# A minibinder at the basic face of Pyrinomonas plastocyanin

Target, plastocyanin from Pyrinomonas: MNFKLSLASLMLMVSMTAAAMPVQKAPRKKRRTLVANVAMTNFEFKPKELHVKAGTTVVWTDEEGTHQVTSDDGRSFSSPTLNPGQTFRHRFTKTGRYPYYCSFHGGKGGSGMSGVIIVER

Starting minibinder, 88 residues: MVNEVINFESDKSMEEVKKLAEEFFKSKGFKPKPDLGDNVYSDGKLTIFIYKDDDGKIDVEFEYSGDEDKLEEVLKIFDEFIELIENQ

Backbone model:
Amino acid sequence: MNFKLSLASLMLMVSMTAAAMPVQKAPRKKRRTLVANVAMTNFEFKPKELHVKAGTTVVWTDEEGTHQVTSDDGRSFSSPTLNPGQTFRHRFTKTGRYPYYCSFHGGKGGSGMSGVIIVER
Amino acid sequence: MVNEVINFESDKSMEEVKKLAEEFFKSKGFKPKPDLGDNVYSDGKLTIFIYKDDDGKIDVEFEYSGDEDKLEEVLKIFDEFIELIENQ
């Protein structure tokens, strides 16, 4: 049965008419997004080195502890403080090497809790 | 059962997108999910994430996990929000 009673919240009398569909609503900017994951647990980013294609969104997930994601250059990306269950997302559109660290447990230049995103074509 | 991730990008500021998202998604029955991070809304099956890309533009991501026959409704919400953003 293809009658949509979802706008029966509108009223019972709506479900049976052939809808006059609006012409085109295709989103002009829609795309499928590639997603890659980094886990944050016990003073580590896993994987420490992540290779992605340009256009990929990297999702950091805090699995354990209190952590933070900061790019070494101090301006490309920076998360709020993250607690278990929380995530931080950043979409990488430019090729390059993006080292980063946890401001609580690491530092620039691969010190301590640190990682790198490698963005390729 | 399908799992779909779709996204669009806006040139509007984070502040503008956040304001529109709060009004729009709340009107659609979505709730803020600060336990999942900043600027997250969900109804349990569809979750919306709003975040920056490396050009400073704002990405709006829909993550849907649910019945395939509900996907068209998800895409309609997506299109409506795009139109709202673009008509400001």

The site combined a basic stretch of the target, K29 to R32, with a strand running from G85 to F92 and the loop residues T93 and K94. The binder's first strand and second helix met the basic stretch, while its third and fourth strands faced target R89, H90 and R91.

All structures and effects described here came from prediction, not measurement, and real binding may differ. Each variant was made from, and compared with, the best design so far, called the baseline.

## Around the basic stretch

The first variant combined V5Q and F8D in the binder's first strand. V5 had grazed target R32, T33 and V35, and F8 had rested against target K29. The pair was expected to reduce affinity greatly, and no reliable complex emerged. Replacing an aromatic ring with a charge may have unsettled the strand, although this variant could not separate the edits.

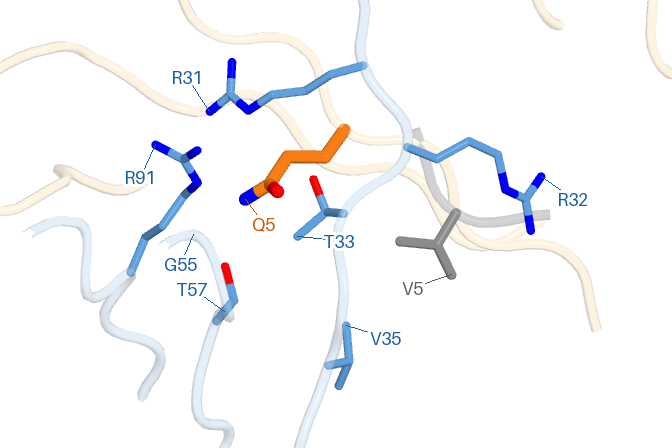
V5Q laid onto the earlier pose near target R32, T33 and V35, with the old side chain gray, the new one orange and target residues blue. Each close-up shows one of several predicted models, with close polar atoms joined by dashes; a bond that most other predictions lack is treated as absent in the text.

D59N neutralized a fourth-strand aspartate that had formed a salt bridge with target R31 and leaned on target R91. This edit was expected to enhance affinity and entered the baseline. The asparagine only brushed those arginines, so the contacts did not explain the gain.

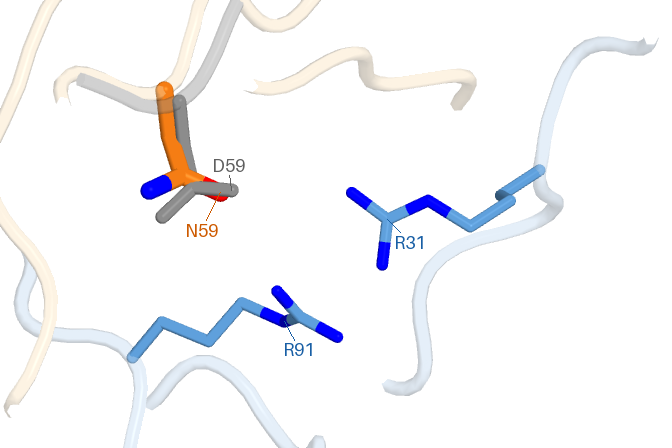
D59N beside target R31 and R91.

V5Q returned alongside L75D in the second helix. In this baseline, V5 shared a backbone hydrogen bond with target T33, while L75 scarcely reached target L5 and K30. A large enhancement of affinity was expected, and both edits were kept. Q5 preserved the backbone bond, and D75 formed a salt bridge with target K30. Placing an acid beside that lysine was a plausible source of the gain, but L75D was never tested alone.

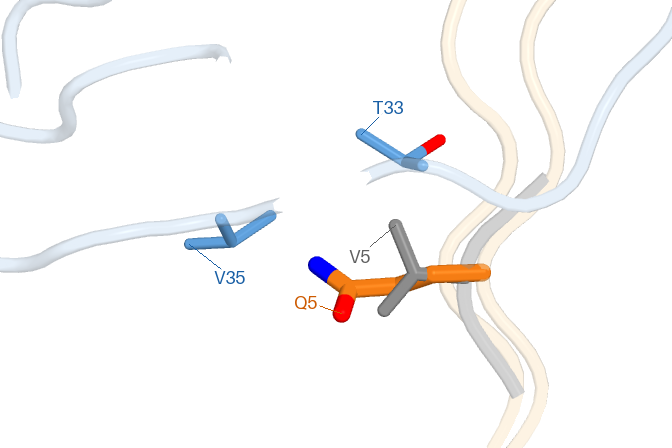
V5Q beside target T33 and V35.

## The arginines and the loop beside target T87

L36A shortened a binder loop residue whose backbone had bonded to target T87, and E61R reversed a fourth-strand charge that had paired with target R89. Together they were expected to reduce affinity sharply. The binder could not be placed with confidence, possibly because the new arginine repelled target R89, though the lost leucine could also have mattered.

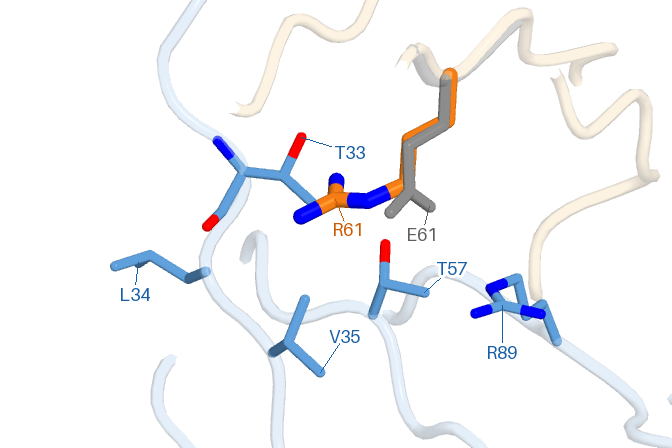
E61R laid onto the earlier pose near target T33, T57 and R89.

In the first strand, E9W replaced a glutamate that had made a salt bridge with target R31. The expected effect was reduced affinity. Tryptophan lay against target K29, R31 and R91, while binder Q5 lost its backbone bond to target T33. Broader packing apparently did not compensate for the lost charge and strand pairing.

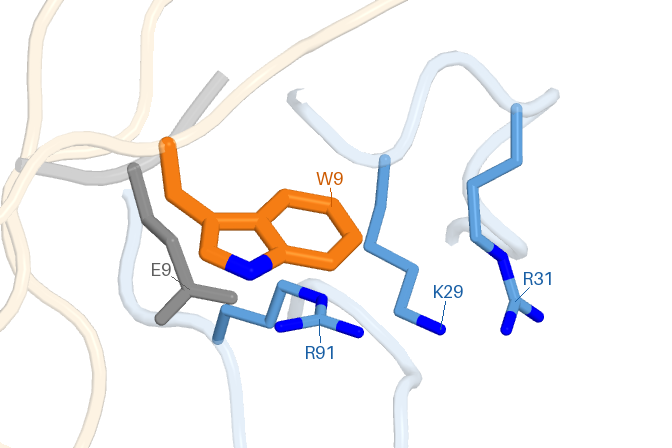
E9W among target K29, R31 and R91.

F49L and I82V came next. F49, in the third strand, had lain against target R89, whereas I82, in the second helix, had no lasting target contact. Affinity was expected to fall steeply, and the prediction gave no dependable arrangement. Leucine may have supported the arginine less well than a flat ring, or valine may have weakened the binder's own packing.

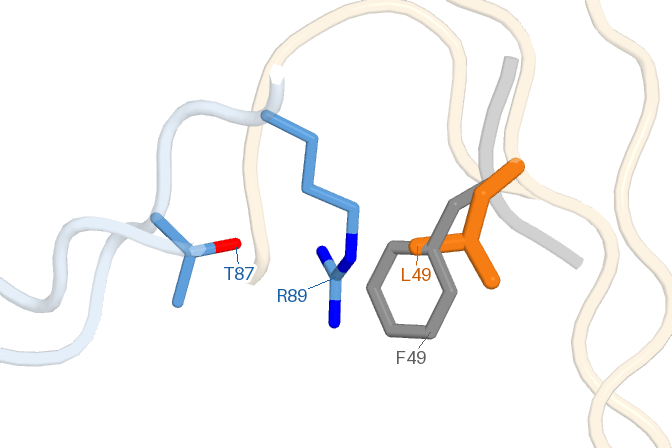
F49L near target T87 and R89.

Another variant joined E9P with L36F, altering the binder's salt-bridge partner for target R31 and its backbone partner for target T87. It was expected to reduce affinity greatly. F36 retained the backbone bonding, but P9 made no steady contact. Proline lacks both the charge and the backbone NH of glutamate, which suggested a disturbed first strand without ruling out a cost from F36.

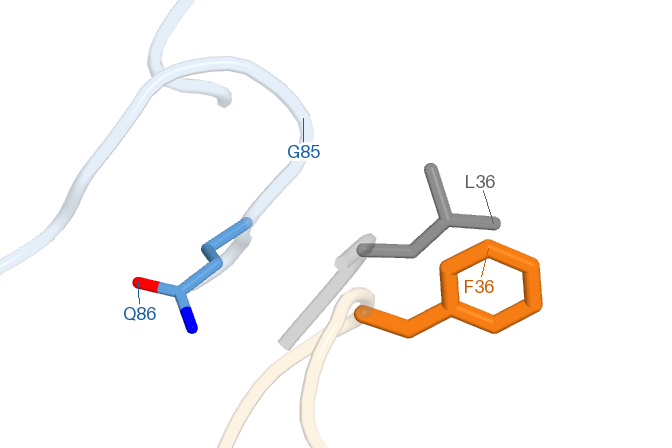
L36F beside target G85 and Q86.

## The loops and flanks

D54T changed a binder loop residue that had contacted target R91 through K94, and F78Q changed a second-helix residue that had rested on target K30. The combination was expected to enhance affinity and became the baseline. T54 hydrogen-bonded to target H90 and the backbone of R91 and T93, while Q78 hydrogen-bonded to target K30. Both neutral polar groups seemed well matched to their partners, and either could have supplied the benefit.

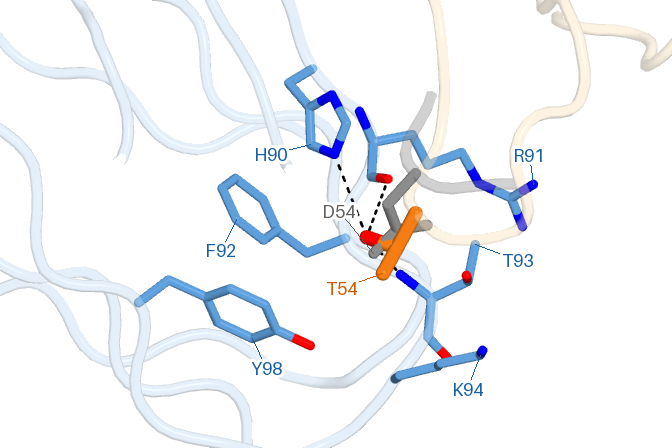
D54T with target H90 through K94 and Y98.

L36P and E61Q revisited the binder's backbone link to target T87 and its salt bridge to target R89. Reduced affinity was expected. P36 settled against target P80 and Q86, and binder D35 and D38 took over bonding to T87, while Q61 only skimmed R89. The rearranged loop and the missing charge were both credible costs.

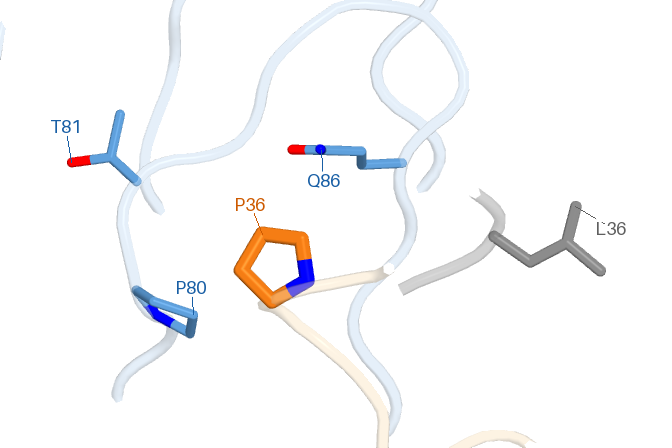
L36P near target P80, T81 and Q86, with the old binder laid onto the new pose.

F8Y added a hydroxyl to a first-strand ring that by now only grazed target K29. Affinity was expected to stay about the same, and the baseline was retained. Tyrosine lay more fully against the lysine, but binder E86 lost its contact there, perhaps an even exchange.

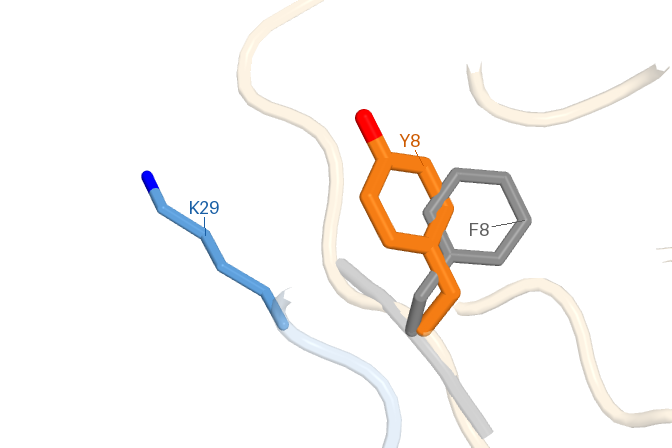
F8Y beside target K29.

D38Q was paired with I50L. Binder loop residue D38 had lightly touched target P80, and third-strand I50 had no persistent target partner. This variant was expected to enhance affinity, so both edits were carried forward. Q38 packed against the proline, and binder D53 regained a salt bridge with target R91. The longer, neutral side chain may have suited the proline surface, although L50, still without steady target contact, could have helped through the fold.

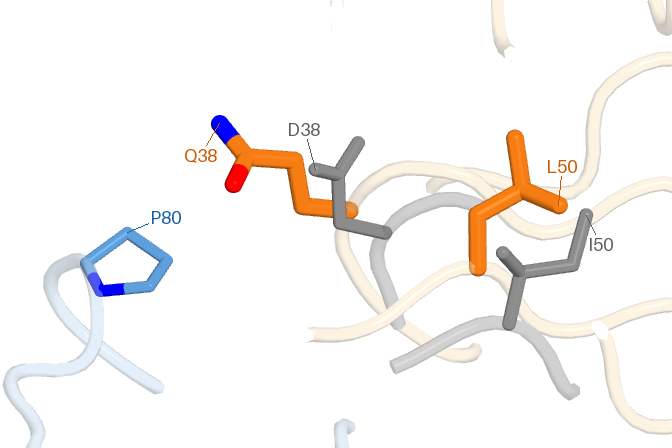
D38Q and I50L, shown with target P80.

E4G removed a first-strand side chain that had brushed target R32, while T54I replaced the threonine bonded to target H90, R91 and T93. A large reduction in affinity was expected, with no trustworthy pose to inspect. Isoleucine branches like threonine but has no hydroxyl, so it probably fitted this polar spot poorly. Glycine could also have loosened the strand.

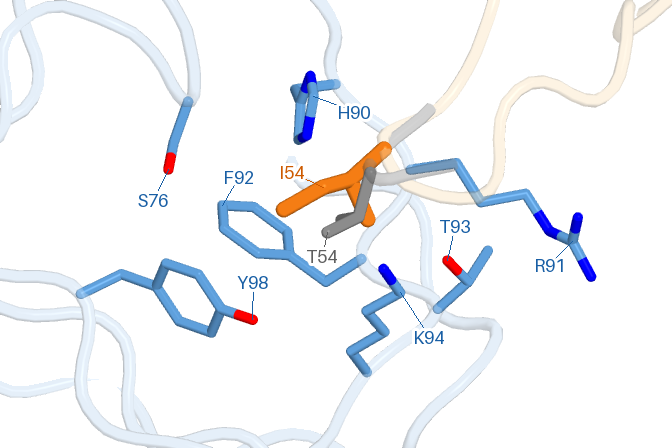
T54I laid onto the earlier pose near target H90, R91, T93 and K94.

## The binder's sheet and second helix

Y51E replaced a third-strand tyrosine that had hydrogen-bonded to target T57 and nestled against target T57, R89 and H90. On its own, it was expected to reduce affinity greatly. Glutamate kept only the contact with R89, and binder E9 and D53 lost salt bridges to target R31 and R91, respectively. Even among arginines, an acid appeared to be a poor substitute for the ring and its hydroxyl.

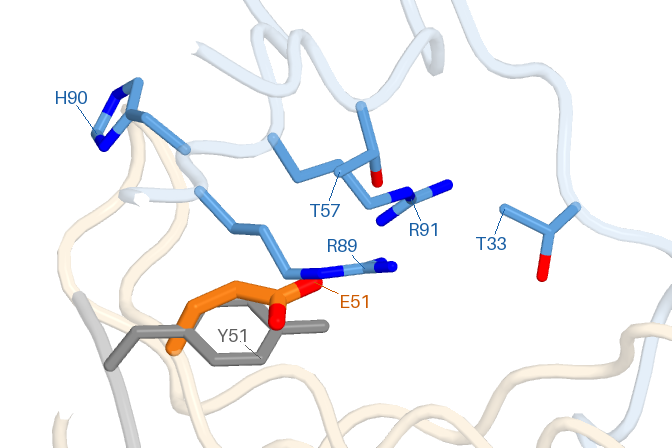
Y51E among target T57, R89, H90 and R91.

N7F and D53M made two binder strand positions hydrophobic. N7 had hydrogen-bonded to target R31, and D53 had touched target T93 and formed a salt bridge with target R91. Expected affinity dropped markedly. Both replacements packed against the target, but their side chains no longer made polar bonds, and binder D55 lost its links to target T93 and K94. Nonpolar contact seemed unable to replace that network.

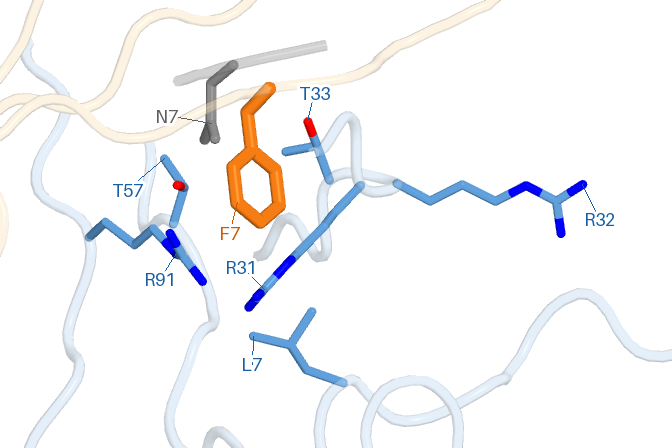
N7F near target R31, R32, T33 and R91.

F49W enlarged the binder ring resting on target R89, and E86A trimmed a second-helix residue with no stable target contact. Little change in affinity was expected, and neither edit was adopted. W49 still lay against the arginine and A86 remained unengaged, consistent with position 49 accepting either aromatic face.

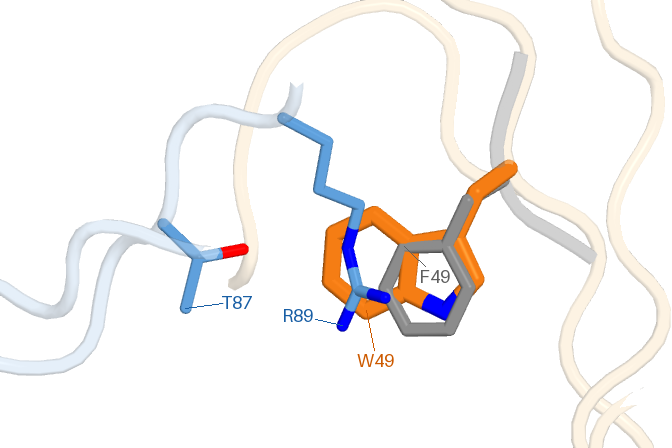
F49W beside target T87 and R89.

D35L altered a binder loop residue that had skimmed target G85 and Q86, and E61N altered the acid paired with target R89. The edits were expected to reduce affinity. L35 stayed marginal, while N61 lost the arginine and only grazed target T33. Salt bridges from binder E9 to target R31 and from binder D53 to target R91 also disappeared, making weaker charge pairing a likely explanation.

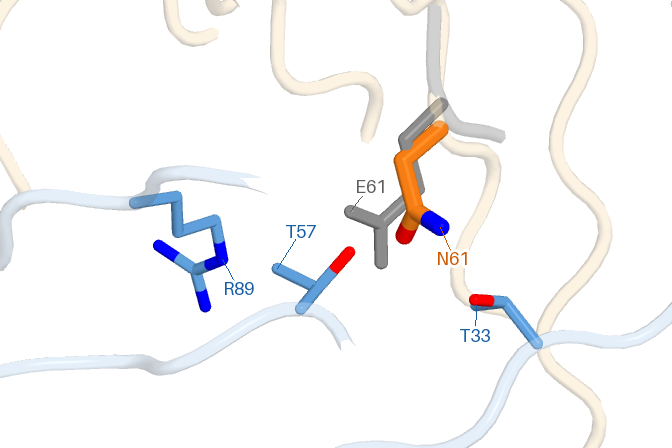
E61N near target T33, T57 and R89.

E86K reversed a charge near the end of the second helix, where the glutamate had no steady target partner. This was expected to reduce affinity. Lysine found no partner either, while binder I6 lost contact with target R31 and binder D75 gained a salt bridge to target R28. The contacts offered no clear cause, though longer-range repulsion from the basic stretch was possible.

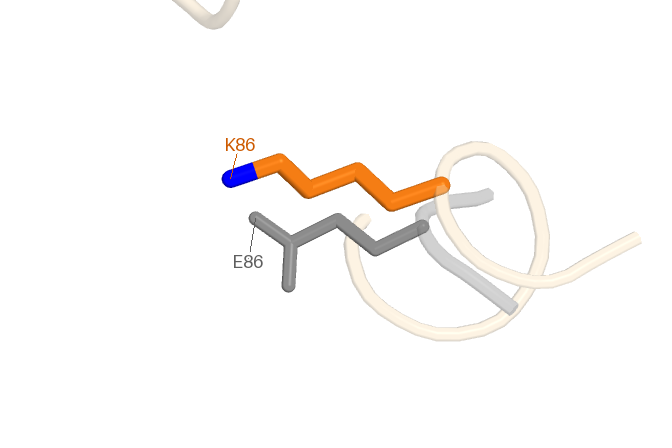
E86K with the old binder laid onto the new pose and no target residue close enough to draw.

Y51W and N59Q enlarged two residues of the binder's sheet, the tyrosine set against target T57, R89 and H90 and the asparagine lying on target R91. Greatly reduced affinity was expected, and the placement of the binder became uncertain. Crowding or the loss of the tyrosine hydroxyl might have been responsible.

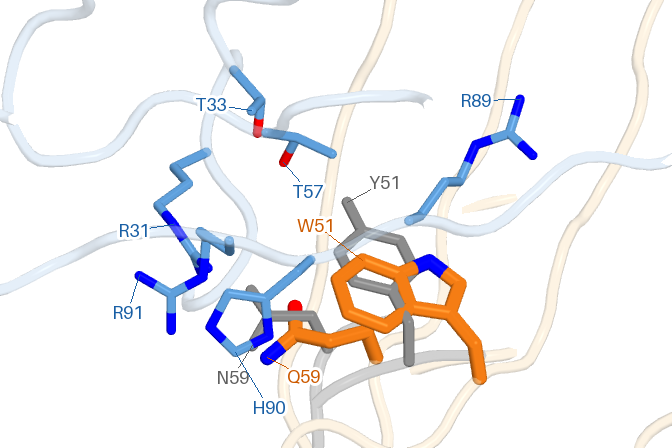
Y51W and N59Q with target R31, T57, R89, H90 and R91.

E61I and E63F put hydrophobic groups on the fourth strand, where E61 had formed a salt bridge with target R89 and E63 had just reached it. They were expected to reduce affinity severely. No convincing complex was obtained, plausibly because the arginine had lost these acidic neighbors.

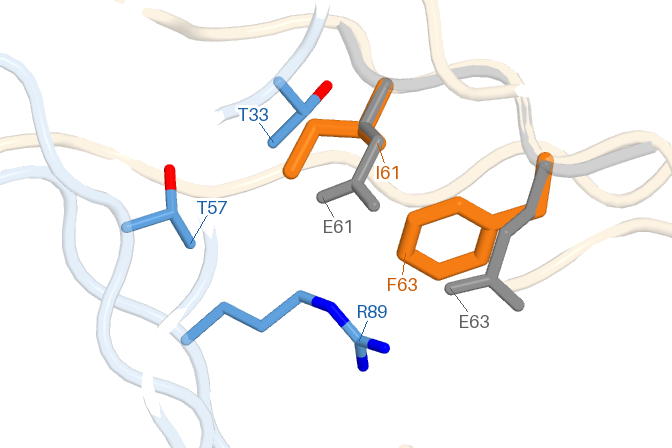
E61I and E63F laid onto the earlier pose near target T33, T57 and R89.

## The whole interface

The best design carried V5Q, D38Q, I50L, D54T, D59N, L75D and F78Q. Its interface was predicted with confidence, and together its edits were expected to enhance affinity greatly over the start.

Its sequence: MVNEQINFESDKSMEEVKKLAEEFFKSKGFKPKPDLGQNVYSDGKLTIFLYKDTDGKINVEFEYSGDEDKLEEVDKIQDEFIELIENQ

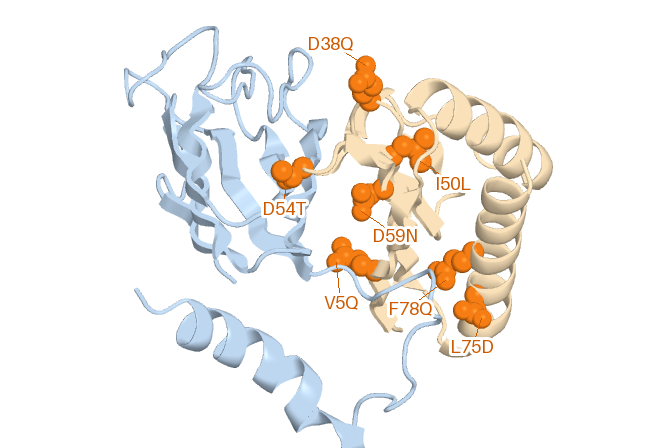
The final complex, with the target pale blue, the binder pale orange and side chains that differ from the start as orange spheres.

The predictions favored a binder aligned by backbone hydrogen bonds, from its positions 5 and 7 to target T33 and R31, from 36 to target T87, and from 52 and 54 to target R91. At the center, they favored tyrosine at 51 against target T57, R89 and H90, with an aromatic ring at 49 and glutamate at 61 attending R89. Binder acids at 9, 53 and 55 met target R31, R91 and K94. The preferred design also placed aspartate at 75 and glutamine at 78 beside target K30, threonine at 54 beside target H90, and glutamine at 38 on target P80, although these choices all arose in paired edits.

The predictions argued against exchanging polar partners for hydrophobic bulk, putting proline into contacting segments, removing the rings at binder positions 8, 49 and 51, or adding positive charge. Negative charge was useful only in suitable places: even on this basic surface, asparagine was favored over aspartate at binder position 59, and tyrosine over glutamate at 51.